# Fitting an antibody to a polymerase beta nucleotidyltransferase domain

This site poses a problem of mixed chemistry: a binder must cover exposed hydrophobic side chains on a helix while accommodating the polar and charged groups around them. The target is a polymerase beta nucleotidyltransferase domain-containing protein from the Bacteroidota/Chlorobiota group, and the binder is an antibody Fv. All structures and binding outcomes here are a computer model's predictions, not measurements.

Target sequence: MEFGLSNETIQSIRAVFSQYKHIGKVWLFGSRAKGNFHSGSDIDLAIKSEQITASELLQIQVDLEELELLYKIDLVLYHTIKEPALREHIDRVGILFYPL

Starting antibody: VH: EVQLVESGPSLVKPSQTLSLTCSVTGDSVSSNTWNWIRKFPGNKLEFMGYITDSGRTYYKPSLKSRISITRDTSKNQYFLQLNSVTAEDTATYYCARLYVDGYRLRLYSDYWGQGTSVTVSS VL: DIQMTQTTSSLSASLGDGITISCRASQDISKYLNWYQQKPDGTVKLLIYYTSNLQSGVPSRFSGSGSGTDYSLTISNLEQEDIATYFCQQDYRKPLTFGGGTKLEIK

Co-folded model of the target and the binder:
Amino acid sequence: MEFGLSNETIQSIRAVFSQYKHIGKVWLFGSRAKGNFHSGSDIDLAIKSEQITASELLQIQVDLEELELLYKIDLVLYHTIKEPALREHIDRVGILFYPL
Amino acid sequence: EVQLVESGPSLVKPSQTLSLTCSVTGDSVSSNTWNWIRKFPGNKLEFMGYITDSGRTYYKPSLKSRISITRDTSKNQYFLQLNSVTAEDTATYYCARLYVDGYRLRLYSDYWGQGTSVTVSS
Amino acid sequence: DIQMTQTTSSLSASLGDGITISCRASQDISKYLNWYQQKPDGTVKLLIYYTSNLQSGVPSRFSGSGSGTDYSLTISNLEQEDIATYFCQQDYRKPLTFGGGTKLEIK
């Protein structure tokens, strides 16, 4: 439905995020945010909260992998990004994914 | 400087539980992610699992039914328990610090212990 | 699980030579590939992370390259201290998996 993903897929991902009270806002970026994706495209998500540690990010990815979706979900902590081009891309094309 | 030292029995009988301790100096067990890796005869390395700074664990699925990783932050130690061992669990066991990068979630072991050899035999 | 293959189990080379150790993944791992060195005394250290980034304190004669499924570790100007077994490891997807190792000997 949205971003080339079913509503069921979107809601299952959001349900994982809802288990983390400090996660704040999560932004979709990459091809699915730009609209130039294909059916197998990754799901690129940026967490802007400064309260999520790298080890918590690791646990979030474990929880997402347990959903057994057909997509690779790439998570980044926005404030740890060292490449200005990636940060600018997220700022420019990012779409609020969670919460909605 | 971060240092890790494994300790425990060198011989364990089949069907028993293997229990190993990793003692950490130069860093805090409560501040990082720590893993167990083993090397079989023939040089095959196997990642077994880790425990995070918050105490959450991840286990390799094939081991999940018989592995437990725990910690004692007051002693700055973390532990491996492997239940129902067989001769196939004979290996050198390493503890290691697992570096976790928030950008693209890179995972690599940047400090290793010396390893402890464990034989499972009658 | 992603299988990592190092088809060469041992190499023999002379001091001052260059050598290349290969590592292949069973699927595209998008450069999520690390290299470790295990000395004969059993000590293990990280050499390279994310295909080509040298870990602090590692001599510049070590380098890494690759993409997709095919990766390489290159050691130039071999020294006696380079006698070791070298392992690749992917961190693209859990569980983390290692190659079978390549033992380097100096003639």

H: and L: mark the antibody's heavy and light chains, and residues without a prefix belong to the target. Numbering is sequential along each chain.

At the start, H:Y50, H:V100, H:L105, H:L107 and L:K94 surround L58 on the target helix, while H:Y58 rests against V62. CDR-H3 also reaches a strand at V76 and L77 and the loop beyond it, and CDR-L3 meets E65 and K72.

## The CDR-H3 tip and the charged rim

Q: What happens when H:G102→N adds a side chain in CDR-H3?

A: The candidate is predicted to bind far more weakly than the starting design, which is kept. H:G102 makes a backbone-to-backbone hydrogen bond with L77. The asparagine variant cannot be placed reliably, so its contacts are unknown. Plausibly, this close approach needs glycine's small size or its backbone freedom.

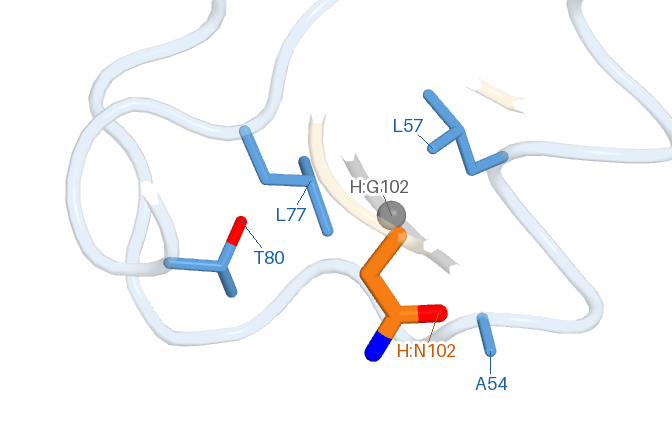
H:G102→N beside A54, L57, L77 and T80, with the old residue in gray, the new one in orange and the target's residues in blue. Here and below, any dashes link polar atoms that lie close in one sampled model; the discussion ignores those that don't recur across predictions.

Q: How does H:Y50→F in CDR-H2 fare together with L:Y92→R and L:K94→R in CDR-L3?

A: This combination is predicted to bind more tightly and becomes the best design so far, with all three mutations carried forward. Where L:Y92 lies against K72, L:R92 forms a salt bridge with D74. L:R94 keeps the lysine's bridge to E65 but loses its packing against L58 and V62. H:F50 still touches L58, while H:Y103 loses contact with L86. The new charge pair is a plausible source of the gain, though no mutation is isolated here.

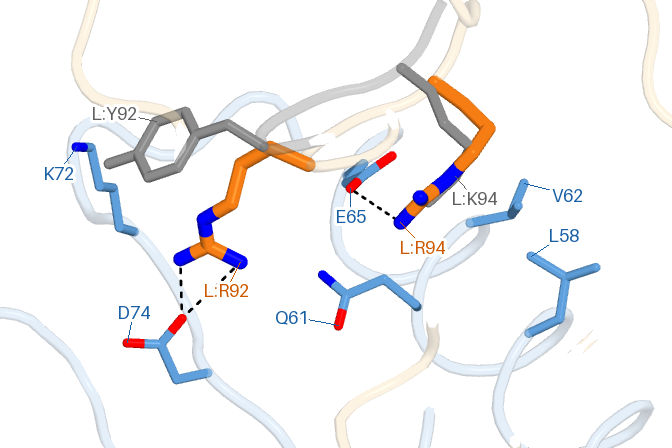
L:K94→R and L:Y92→R with L58, V62, E65, K72 and D74.

Q: What follows from combining H:Y58→R, H:Y103→N and L:R92→K?

A: The set is predicted to be deleterious and is dropped. H:R58 stays against V62 and adds salt bridges to D63 and E66. H:N103 keeps the tyrosine's contacts with T80 and E83 and gains a backbone hydrogen bond to T80, but no longer covers I81 and K82. L:K92 loses the D74 bridge and lies against the positive K72. The losses may outweigh the added charge pairs.

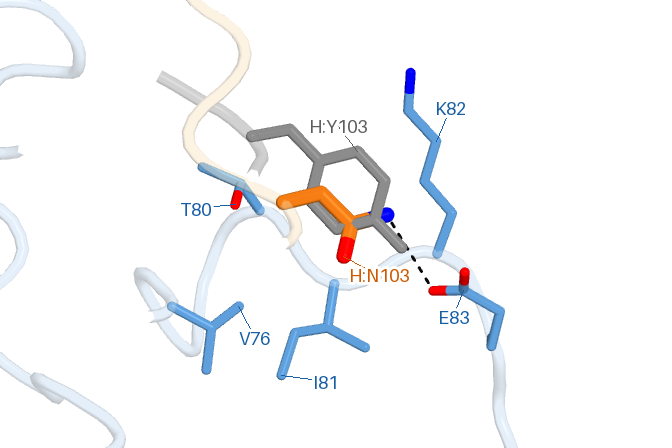
H:Y103→N near T80, I81, K82 and E83.

Q: How do H:Y58→L, H:R104→E and L:R94→S affect the design?

A: It is predicted to bind much more weakly, so none is kept. H:L58 preserves the V62 contact. H:R104 only grazes L75 and L86, and H:E104 finds no lasting partner. L:S94 holds E65 by a backbone hydrogen bond instead of a salt bridge. Elsewhere, H:Y103 loses its hydrogen bond to E83 and L:R92 comes close to K72. Removing two positive charges and adding a negative one probably suits this acidic surface poorly.

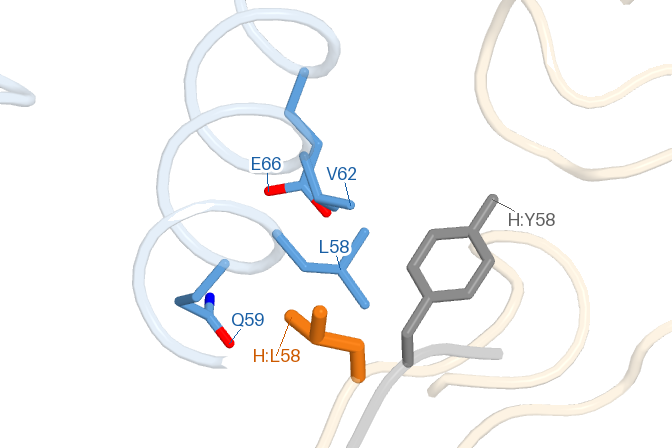
H:Y58→L facing L58, Q59, V62 and E66.

## CDR-H3 and the loop around K82

Q: What is the effect of H:V100→Y, H:Y103→L and L:R92→N?

A: They are predicted to be strongly deleterious and are discarded. Beforehand, H:V100 fits against A54 and L58, H:Y103 lies along T80 to E83, and L:R92 pairs with D74. No dependable arrangement emerges for the candidate. A tyrosine might crowd the valine's space, but the cause cannot be assigned.

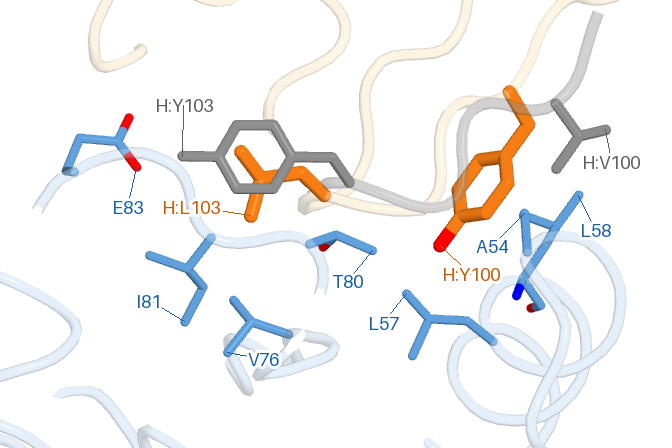
H:Y103→L and H:V100→Y with A54, L58, T80, I81 and E83.

Q: What does H:Y103→D do on its own?

A: It is predicted to be roughly neutral, and the tyrosine stays. Aspartate gives up the K82 contact and the E83 hydrogen bond, but still touches T80 and I81 and adds a backbone hydrogen bond to T80. The aromatic ring appears dispensable, perhaps because the new bond offsets the losses.

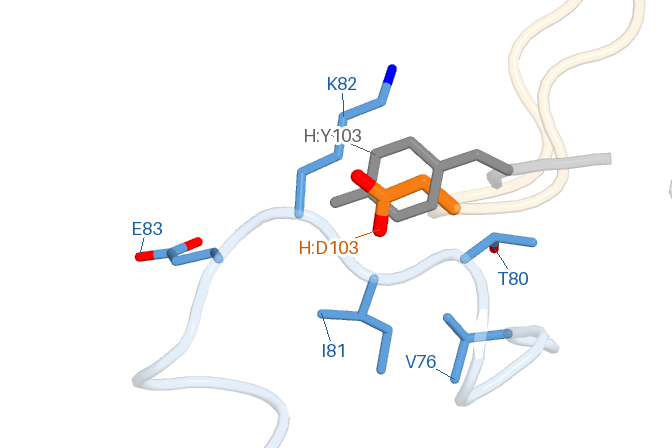
H:Y103→D alongside V76, T80, I81, K82 and E83.

Q: How does a candidate with H:Y58→V, H:R104→K and L:R93→G compare?

A: Predicted binding is about the same, and the best design so far stands. H:V58 still meets V62. H:K104 brushes L75 and V76, as lightly as the arginine brushes L75 and L86, and L:G93 gives up only a marginal contact with E65. Meanwhile, H:R56 trades its hydrogen bond to Y20 for a salt bridge with E66, and L:R92 approaches K72. The mutations seem to remove little that the interface relies on.

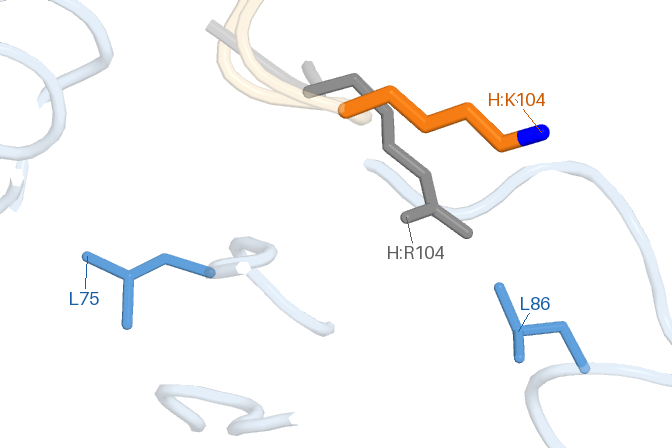
H:R104→K near L75 and L86.

## The target helix and its flanks

Q: What comes of H:R56→L in CDR-H2?

A: The mutation is predicted to be neutral and is not adopted. Leucine keeps the packing against Q59 while losing the arginine's hydrogen bond to Y20 and salt bridge with D63. Those polar contacts apparently add little, as often happens where water competes for them.

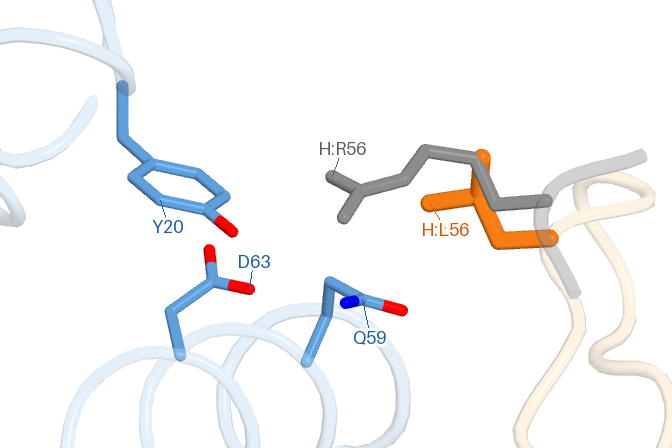
H:R56→L with Y20, Q59 and D63.

Q: What if CDR-H2 takes H:F50→D, H:D53→E and H:Y58→E together?

A: The candidate is predicted to bind far more weakly and is set aside. H:F50 and H:Y58 cover L58 and V62 respectively, and H:D53 hydrogen-bonds to S55. The variant's placement is too uncertain to supply new contacts. A likely difficulty is that carboxylates facing hydrophobic side chains must shed water without gaining a polar partner.

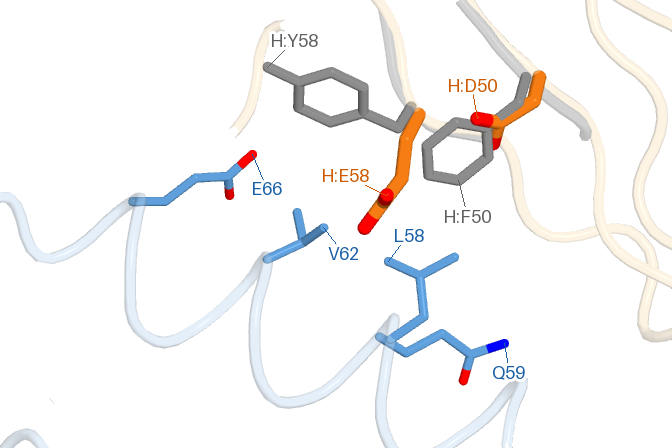
H:Y58→E and H:F50→D, overlaid on the earlier design's pose, with L58, Q59, V62 and E66.

Q: Where do H:D53→Q, H:Y103→L and L:R94→H lead?

A: The trio is predicted to be strongly deleterious and is not retained. H:Q53 maintains the S55 hydrogen bond. H:L103 touches only T80, losing I81, K82 and E83. L:H94 lies against Q61 and E65 and hydrogen-bonds to Q61, but the E65 salt bridge is gone. H:F50 gains a contact with V62. The missing bridge and the reduced hold on the loop could both contribute.

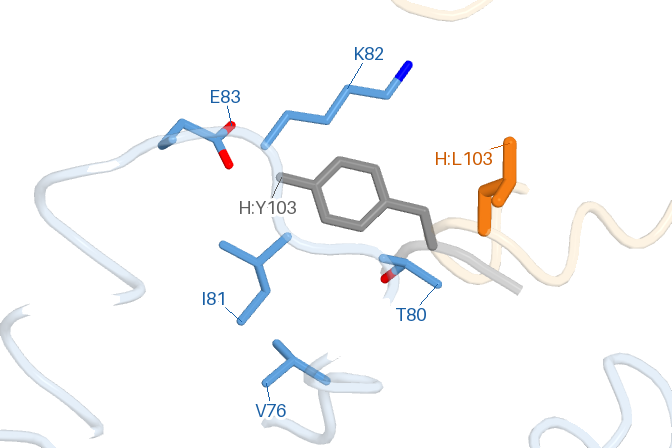
H:Y103→L beside V76, T80, I81, K82 and E83.

Q: How does H:D53→E behave alone?

A: It leaves predicted binding essentially unchanged, so the aspartate remains. Glutamate keeps the hydrogen bond to S55 and adds some packing against it. This tolerance suggests that the trouble in the earlier, all-acidic combination comes from H:F50→D, H:Y58→E or both.

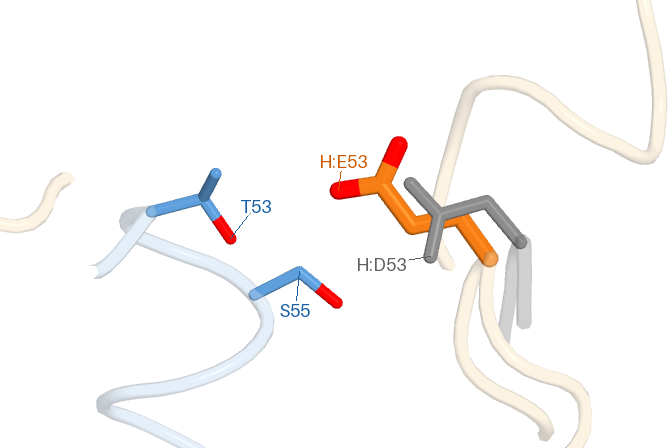
H:D53→E next to the target's T53 and S55.

Q: What results from H:D53→T, H:Y103→E and H:L107→V?

A: Together they are predicted to be neutral and are not carried forward. H:T53 keeps the S55 hydrogen bond, adding packing and a backbone bond, and H:V107 still reaches L58. H:E103 touches I81 and K82 as the tyrosine does, and makes backbone-mediated hydrogen bonds with T80, K82 and E83. Elsewhere, H:T33 bonds to S55, H:G102 regains its bond with L77, and L:R92 nears K72. More hydrogen bonds bring no net gain, possibly because they replace bonds to water.

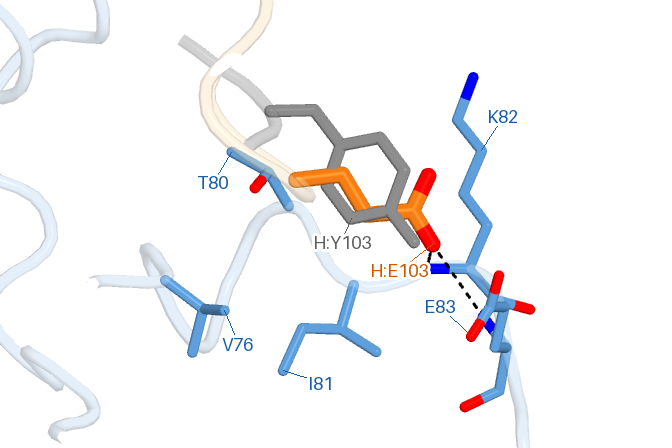
H:Y103→E with V76, T80, I81, K82 and E83.

Q: What happens when H:F50→Y restores the starting residue?

A: The mutation is predicted to be beneficial, and this candidate becomes the best design so far. Both rings rest on L58, so the direct contact does not explain the gain. Farther away, H:T52 now touches S55 and L:D28 gains a backbone hydrogen bond to K72, while L:R92 moves near K72 and H:R56 loses its bond to Y20. The hydroxyl may favor a slightly different seating of the whole antibody.

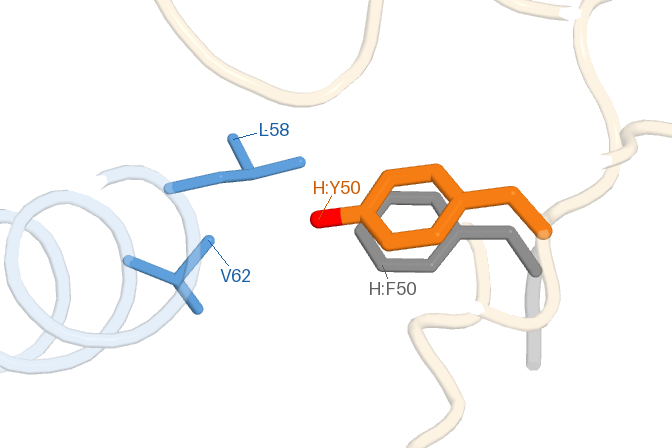
H:F50→Y facing L58 and V62.

## CDR-H3 and the light-chain edge

Q: How does the design respond to H:V100→S and H:G102→H, with L:D28→N in CDR-L1?

A: It is predicted to bind far more weakly, and all three are dropped. In the best design so far, H:V100 covers A54 and L58, H:G102 skims A54, L57, V76, L77 and T80, and L:D28 holds K72 by a salt bridge and a backbone hydrogen bond. The candidate has no trustworthy modelled position. Crowding by histidine would fit the result for H:G102→N, but losing the valine's packing or the aspartate's charge could also matter.

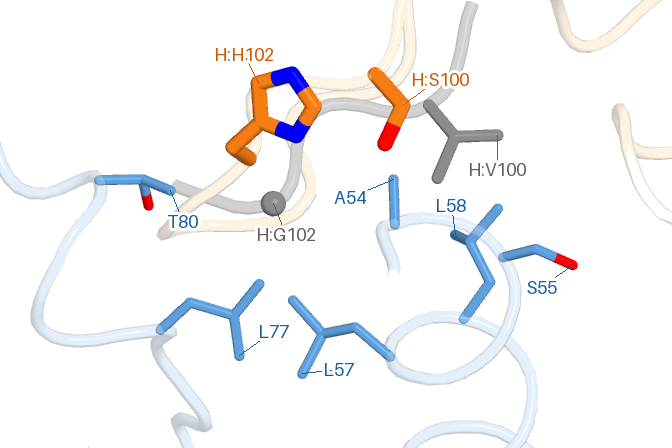
H:G102→H and H:V100→S among A54, L57, L58, L77 and T80.

Q: What does L:R94→L change?

A: This mutation is predicted to be deleterious, so the arginine is kept. L:R94 lies against L58 and grips E65 through both a salt bridge and a backbone hydrogen bond. Leucine makes only glancing contact with L58, V62 and E65. The H:T52 contact with S55 and the L:D28 backbone bond to K72 also disappear, and L:R93 comes near K72. This position appears to need a long, positive side chain.

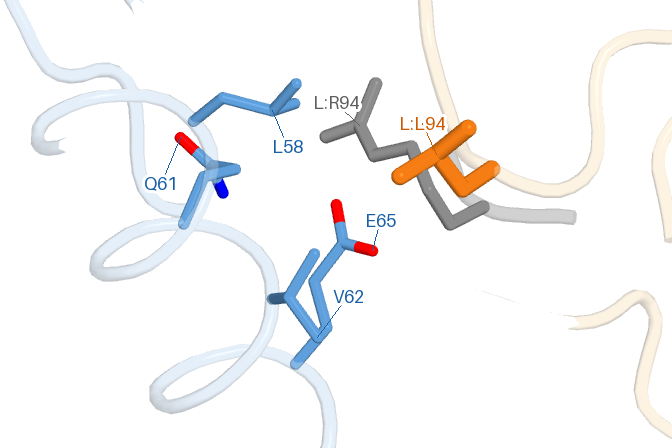
L:R94→L with L58, Q61, V62 and E65.

## The whole interface

The best design overall is: VH: EVQLVESGPSLVKPSQTLSLTCSVTGDSVSSNTWNWIRKFPGNKLEFMGYITDSGRTYYKPSLKSRISITRDTSKNQYFLQLNSVTAEDTATYYCARLYVDGYRLRLYSDYWGQGTSVTVSS VL: DIQMTQTTSSLSASLGDGITISCRASQDISKYLNWYQQKPDGTVKLLIYYTSNLQSGVPSRFSGSGSGTDYSLTISNLEQEDIATYFCQQDRRRPLTFGGGTKLEIK

It differs from the start only by L:Y92→R and L:K94→R and is predicted to bind much more tightly, with moderate confidence in the modelled interface. The two share the credit, since neither is introduced alone.

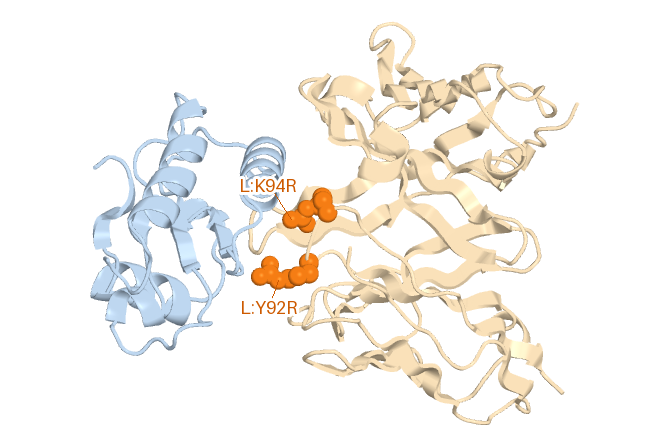
The whole final complex, with the target in pale blue, the antibody in pale orange and the side chains that differ from the start as orange spheres.

The predictions favor a hydrophobic center with positive charge at its acidic rim. H:Y50, H:V100, H:L105 and H:L107 enclose L58, with tyrosine preferred to phenylalanine at H:50, and H:Y58 covers V62. Arginines at L:92 and L:94 reach D74 and E65, and glycine is favored at H:102, beside the strand.

There is more freedom at H:53, where every modelled side chain bonds to S55, and at H:56, which accepts leucine. H:103 tolerates tyrosine or an acidic residue that stays in touch with the loop, whereas leucine appears there only in combinations predicted to bind far more weakly. The predictions argue against adding a side chain at H:102, giving up the E65 salt bridge and, less certainly, placing acidic residues against L58 and V62.